Changing a minibinder against a Eubacteriales sporulation protein

Target, a sporulation protein from Eubacteriales (possibly one domain of it): MPQKPCGLVIENRKKAVLTGVKEVDRFDETAVVLETWGGRLTLTGSGLHVSALQLEEGKLLVDGDIDGVQYEQGRARRRGGFLRRAIG

Starting binder: SPPALEVVVRIWLDSKGIAVIDIRIKAKEEFRYLVEKRLLELAVLVGKGVSYENRKGNYEQIIRASPDDEETFRLVEETVEKIIDEVLN

Co-folded model of the target and the binder:
């Protein structure tokens, strides 16, 4: 694997090129939710659609009006931290 | 024994006269990559008007299209047939 197994390039807020995609969780015209080597990523906007796909290479292109990108924070780790406190 | 693949396709017209194509697929783990690939390829070919969800091998893809869009209906039919053939043959 390359040192940077995933990437996101956004061009003019109209096109997102994603690499390192492991799985597509869901999408509609307002959101695309992906599992990547860098974590779960949510792309938000309007008129979003998948315009190209090379899943074997983990590559996905999304067209539309892109408003935001959010990586999932470590909330599962905080739940696990609760359990560690209870045990000791 | 549980089947390798369960497929339901439902089509109706909404209140605005738009065709809604609801593809629901449940697939065993070994076929998830294949189903995902074929549904995403369909999404690329259709373009706009597609939503998609995968919940651990429970897939739902919804396509909204003009009822006169014969190409989209053909692509859906071909995709579903290809998935069935590739899983069960």
């Amino acid at each position: 694997m390359p040192q940077k197994p995933c990437g996101l390039v956004i061009e003019n807020r109209k096109k997102a090129v994603l690499t390192g995609v492991k799985e597509v969780d869901r999408f509609d015209e307002t959101a695309v939710v992906l599992e990547t080597w860098g974590g779960r990523l949510t792309l938000t906007g309007s008129g979003l659609h998948v315009s190209a796909l090379q899943l074997e290479e983990g590559k996905l292109l999304v067209d539309g009006d892109i408003d935001g990108v959010q990586y999932e924070q470590g909330r599962a780790r905080r739940r696990g931290g609760f359990l560690r406190r209870a045990i000791g | 024994s549980p089947p390798a693949l369960e497929v339901v396709v439902r089509i109706w017209l909404d209140s605005k006269g738009i065709a809604v194509i609801d593809i629901r697929i449940k697939a065993k783990e070994e076929f998830r990559y294949l189903v995902e690939k074929r549904l995403l390829e369909l999404a690329v070919l259709v373009g706009k008007g597609v939503s998609y969800e995968n919940r651990k091998g429970n897939y739902e893809q919804i396509i909204r299209a003009s009822p006169d869009d014969e190409e989209t209906f053909r692509l859906v039919e071909e995709t579903v047939e290809k998935i069935i053939d590739e899983v069960l043959n």

All structures here are computed models, and the binding outcomes drawn from them are predictions rather than measurements.

1. What does Tyr52→Phe/Asn54→Ile do in the binder's third strand? Result: Predicted binding is greatly reduced relative to the template, the best design so far, here the starting binder. In the template, Tyr52 rests against target Val24, Arg26 and Phe27, and Asn54 hydrogen-bonds to target Glu23. Their backbones pair with target Phe27 and Asp25, respectively. The variant removes both polar side-chain groups and cannot be placed reliably on the target.

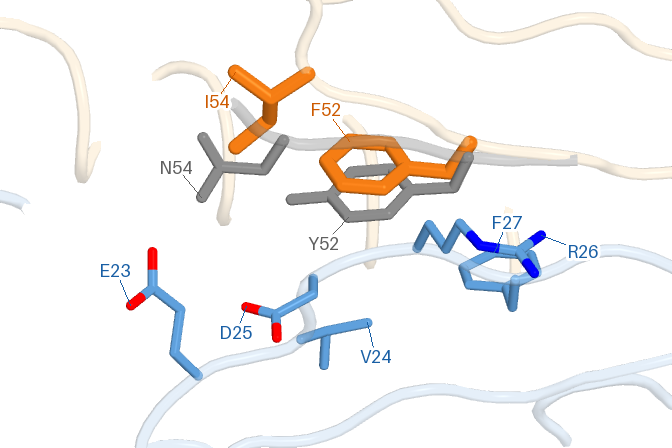
Tyr52→Phe/Asn54→Ile, with old side chains gray, new ones orange and target residues Glu23 through Phe27 blue. These views use one predicted model apiece and draw its polar contacts as dashes; only those that persist from model to model count as bonds in the text.

2. What about Asn54→Ile alone? Result: The predicted effect is strongly negative. No dependable complex emerges, even with binder Tyr52 intact. Branched, nonpolar isoleucine may fit poorly where asparagine meets the target's acidic Glu23 and Asp25, but the cause is uncertain.

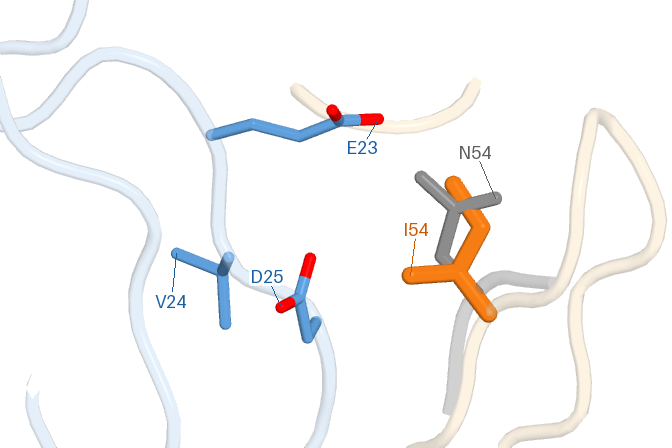
Asn54→Ile, overlaid on the template's pose, beside target Glu23, Val24 and Asp25.

3. How does the binder respond to Leu40→Phe/Glu53→Asp, in its first helix and third strand? Result: Predicted affinity decreases sharply. Leu40 normally nestles among target Val24, Phe27, Leu53 and Leu55, while Glu53 lies against target Arg26. A bulkier ring or a shorter acid could disturb these contacts, but the variant's position is too uncertain to tell.

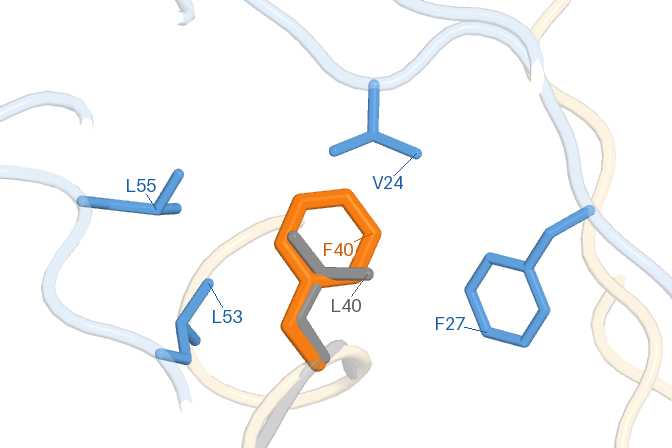
Leu40→Phe, overlaid on the template's pose, among target Val24, Phe27, Leu53 and Leu55.

4. What follows from Glu53→Leu on that strand? Result: The variant is predicted to bind more weakly. Leucine touches target Arg26 as glutamate does, so the difference may be chemical: a polar side chain probably suits this positively charged neighbor better.

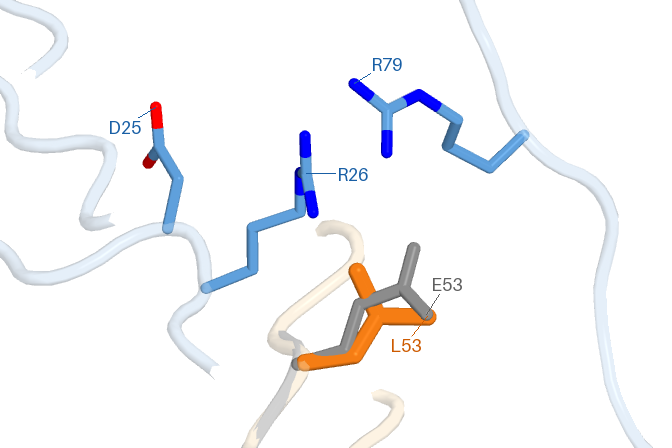
Glu53→Leu near target Asp25, Arg26 and Arg79, with the template overlaid on the variant's pose.

5. How does Tyr33→Arg/Asn54→Ile fare? Result: Predicted binding is greatly reduced. A charged side chain replaces the first-helix ring that leans on target Leu55, and no reliable binding arrangement is found. Since Asn54→Ile does this alone, little can be concluded about the arginine.

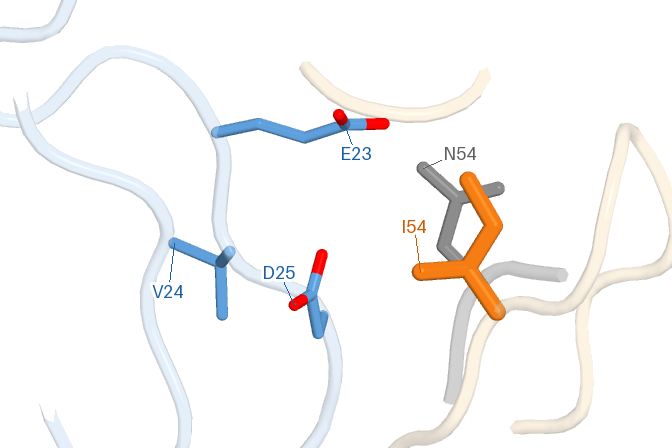
Asn54→Ile with target Glu23, Val24 and Asp25.

6. What is the effect of Val50→Met, in the binder's third strand? Result: Predicted affinity decreases. Both side chains meet target Phe27, so the contacts do not explain the loss. Compact valine, which favors strands, may hold its shape there better than flexible methionine.

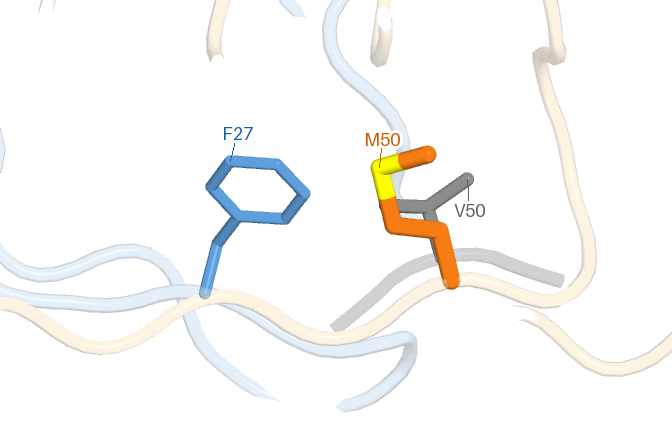
Binder Val50→Met next to target Phe27.

7. What happens with Lys37→Ile/Glu53→Tyr? Result: This variant is predicted to bind far more weakly. In the template, Lys37 on the first helix forms a salt bridge with target Glu56, and Glu53 meets target Arg26. Removing two complementary charges may be why the variant has no trustworthy placement, though their shares cannot be separated.

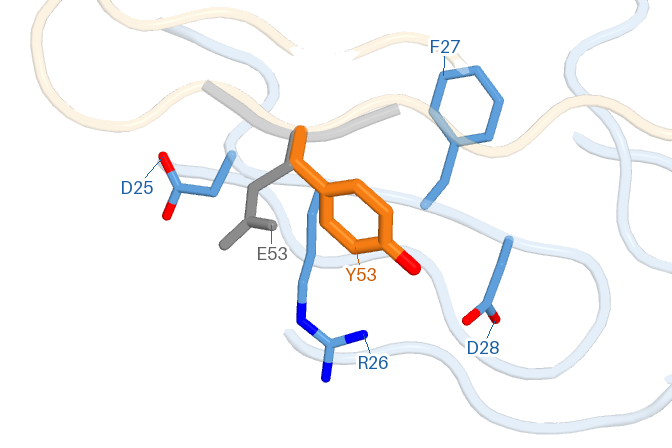
Glu53→Tyr, overlaid on the template's pose, near target Asp25, Arg26, Phe27 and Asp28.

8. Where does Glu36→Leu/Asn54→Phe lead? Result: The predicted effect is negative. Glu36, on the binder's first helix, touches target Leu55 and hydrogen-bonds to the backbone of target Val24, but sits against the like-charged target Glu23. Leucine removes that repulsion and touches Val24 without the hydrogen bond. Binder Phe54 keeps the backbone bond to target Asp25 but loses the bond to Glu23. The lost bonds may outweigh two gains: a salt bridge from binder Arg32 to Glu23, and contact between binder Tyr52 and Asp25.

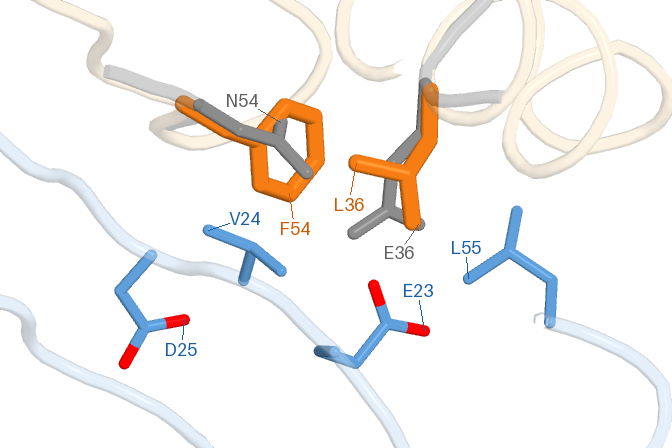
Glu36→Leu/Asn54→Phe with target Glu23, Val24, Asp25 and Leu55.

9. What does Glu36→Gln do? Result: Predicted binding is greatly improved, and this variant becomes the template. Glutamine has glutamate's length without its charge, and keeps the hydrogen bond to the backbone of target Val24. Binder Arg32 now forms a salt bridge with target Glu23, binder Tyr33 bonds to the backbone of target Glu56, and binder Tyr52 touches target Asp25. Relieving the repulsion while keeping the Val24 bond probably explains the gain, which comes even though binder Asn54 no longer bonds to Glu23.

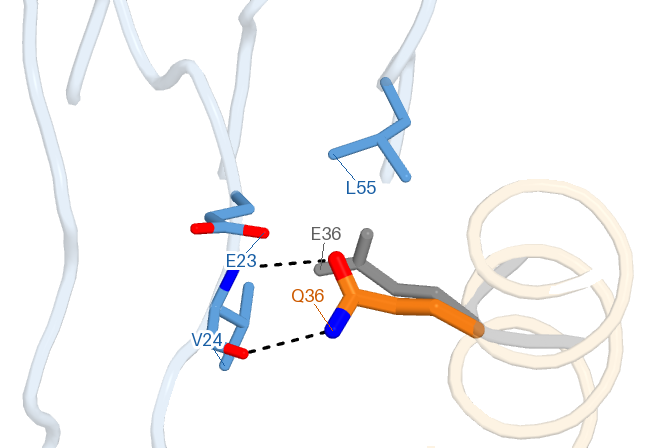
Glu36→Gln beside target Glu23, Val24 and Leu55.

10. How does Asp68→Lys, in a binder loop, compare? Result: Predicted binding is essentially unchanged, and the template stays. Neither residue makes lasting contact with the target, which may be why reversing the charge matters little.

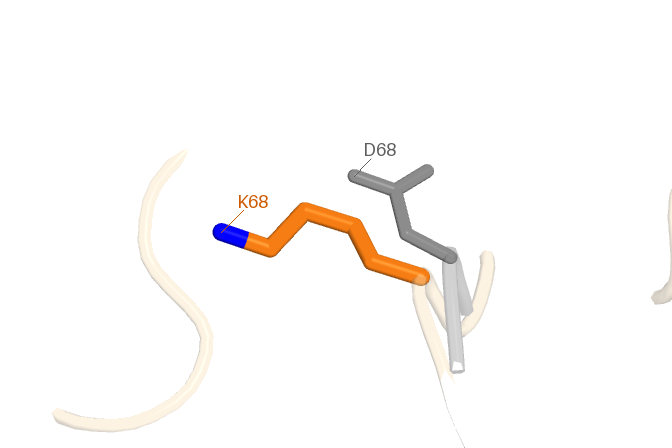
Asp68→Lys, with no target residue close enough to draw.

11. What comes of Ala65→Ile/Ile84→Arg, in the binder's fourth strand and second helix? Result: Predicted affinity increases, and both changes join Gln36 in the template. Neither position steadily touches the target before or after, so contacts do not explain the gain. An effect on the binder's own fold is possible, from either change or both.

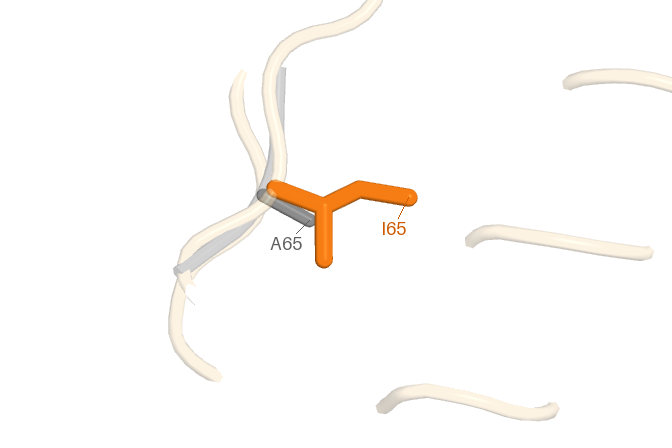
Ala65→Ile, with no target residue near enough to show.

12. What if binder loop residue 48 undergoes Lys48→Pro? Result: The predicted effect is about neutral, and the change is not kept. Proline lies against target His49 just as lysine does, suggesting that this contact needs no positive charge.

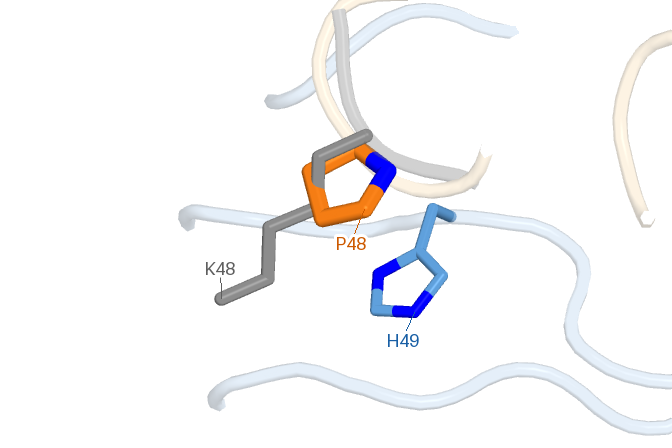
Lys48→Pro next to target His49.

13. How does Tyr33→Phe/Tyr52→Trp perform? Result: The variant is predicted to bind much more weakly. Trp52 keeps tyrosine's strand contacts and adds target Asp25, which the current template's Tyr52 no longer touches. Phe33, however, loses hold of target Leu55 and Glu56. Binder Gln36 also parts from target Val24, and the salt bridge from binder Lys37 disappears. The larger ring at 52 may shift the first helix away, though it is not tested alone.

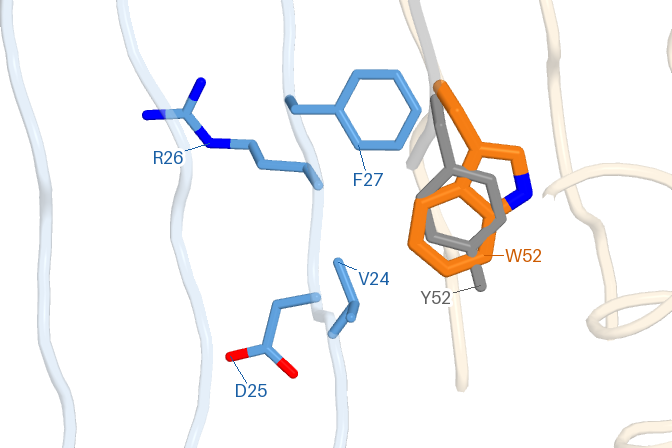
Tyr52→Trp with target Val24, Asp25, Arg26 and Phe27.

14. And Tyr33→Phe/Glu53→Gln? Result: Predicted affinity holds roughly level, so the template stays. Phe33 lacks tyrosine's hydrogen bond but rests on target Leu55 and Glu56. Gln53 still meets target Arg26, and binder Asn54 gains contact with target Asp25. This suggests that polarity can suffice at 53, and that tryptophan contributes to the previous variant's loss.

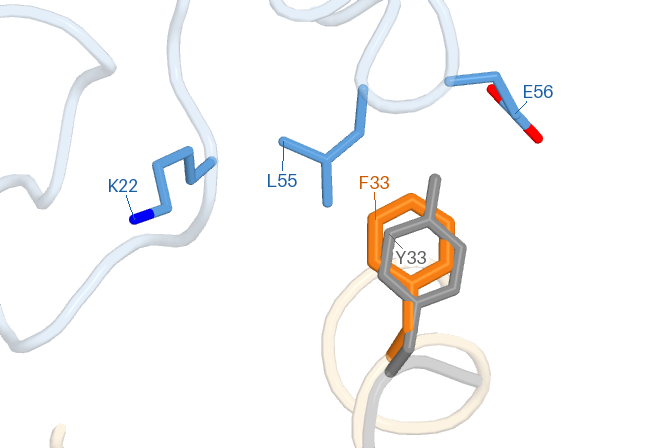
Tyr33→Phe near target Lys22, Leu55 and Glu56.

15. What does Leu40→Phe do by itself? Result: The predicted effect is strongly negative. The ring retains leucine's contacts with target Val24, Phe27 and Leu53 and also reaches target Val50, but binder Gln36 no longer nestles against Val24. Phenylalanine may overfill this hydrophobic patch and disturb the neighboring turn of the helix.

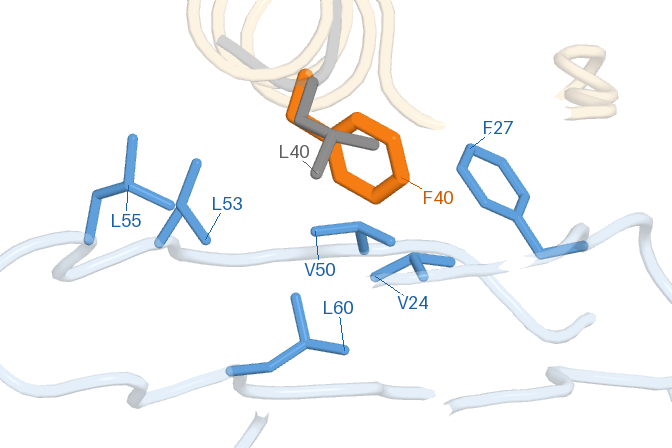
Leu40→Phe among target Val24, Phe27, Val50, Leu53, Leu55 and Leu60.

16. How does the binder respond to Gln36→Tyr? Result: Predicted binding is about unchanged, and glutamine stays. Tyrosine also hydrogen-bonds to the backbone of target Val24, while adding contact with target Glu23 and Leu55. Binder Asn54 replaces Arg32 as a partner for Glu23, and binder Lys37 replaces Tyr33 against Leu55. These exchanges appear to balance.

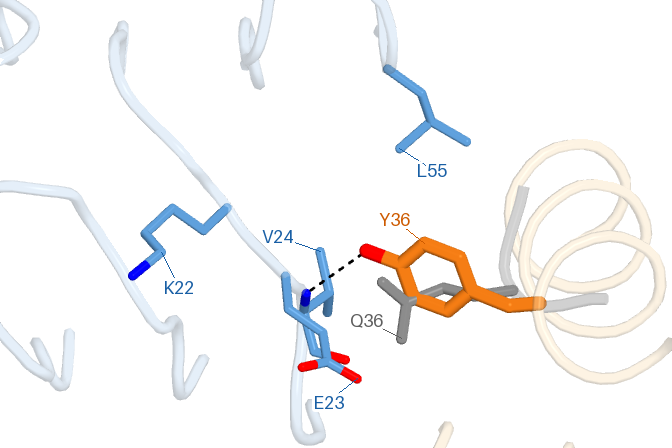
Gln36→Tyr with target Lys22, Glu23, Val24 and Leu55.

17. What about Gln36→Asn? Result: Predicted affinity decreases. One carbon shorter, asparagine only grazes target Val24 and Leu55 and loses the hydrogen bond to Val24, although binder Asn54 regains its bond to target Glu23. Reach therefore seems to matter here as well as neutrality.

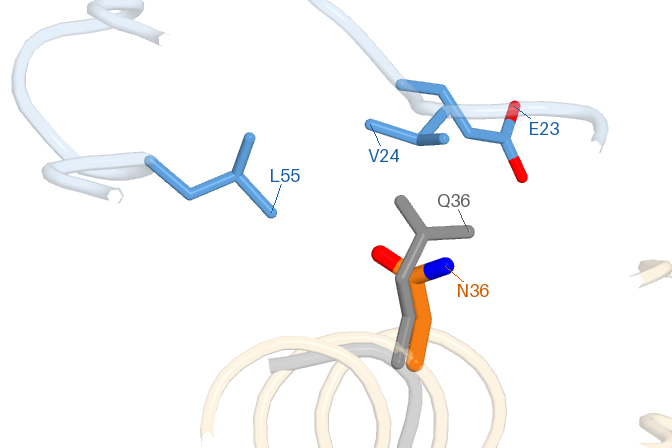
Gln36→Asn beside target Glu23, Val24 and Leu55.

18. What is the effect of Ala43→Gly, in the binder's first helix? Result: Predicted binding is greatly reduced. Alanine's methyl group sits against target Phe27, and the glycine variant yields no reliable complex. Glycine removes that group and tends to loosen helices, and either could contribute.

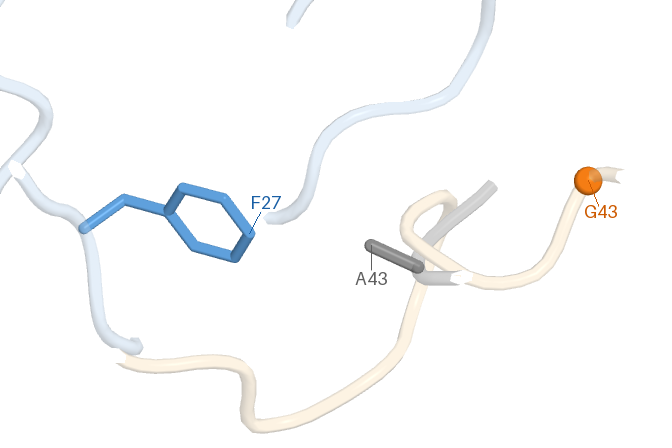
Ala43→Gly, overlaid on the template's pose, next to target Phe27.

The best design overall carries Glu36→Gln/Ala65→Ile/Ile84→Arg. Its interface is modeled with confidence, and it is predicted to bind far more tightly than the starting binder.

Final binder: SPPALEVVVRIWLDSKGIAVIDIRIKAKEEFRYLVQKRLLELAVLVGKGVSYENRKGNYEQIIRISPDDEETFRLVEETVEKIRDEVLN

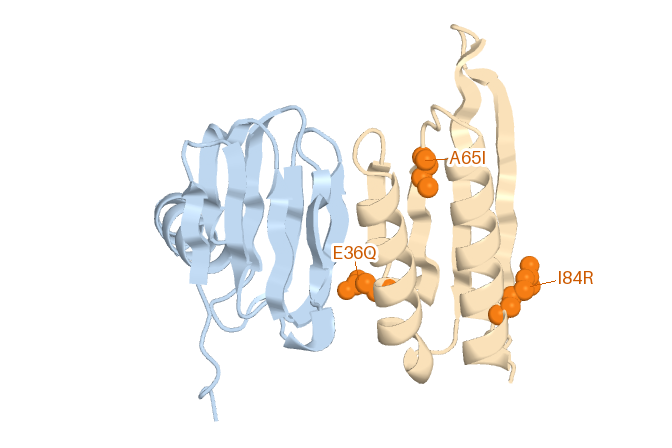
The whole final complex, with the target pale blue, the binder pale orange and side chains that differ from the start as orange spheres.

What does this target want from a binder? The predictions favor a helix covering its hydrophobic patch and a strand pairing with its backbone. On the helix, binder Leu40 meets target Val24, Phe27 and Leu53, small Ala43 meets target Phe27, and Val44 covers target Val50 through Ala52. On the strand, binder Tyr52 and Asn54 make backbone hydrogen bonds to target Phe27 and Asp25. Compact valine is favored at binder position 50, and a polar side chain such as glutamate or glutamine at 53, beside target Arg26.

Binder position 36 does best with an uncharged side chain long enough to hydrogen-bond to the backbone of target Val24, such as glutamine or tyrosine. An aromatic ring at 33 suits target Leu55. Positive binder residues complement the target's acids in the final model: Arg32 pairs with Glu23, Lys37 with Glu56, and Lys56 with Glu23 and Asp25. Binder Ile65 and Arg84 are favored as a pair, for unclear reasons.

The predictions disfavor glutamate or the shorter asparagine at binder position 36, phenylalanine at 40, glycine at 43, methionine at 50, leucine at 53, isoleucine at 54 and, less certainly, tryptophan at 52.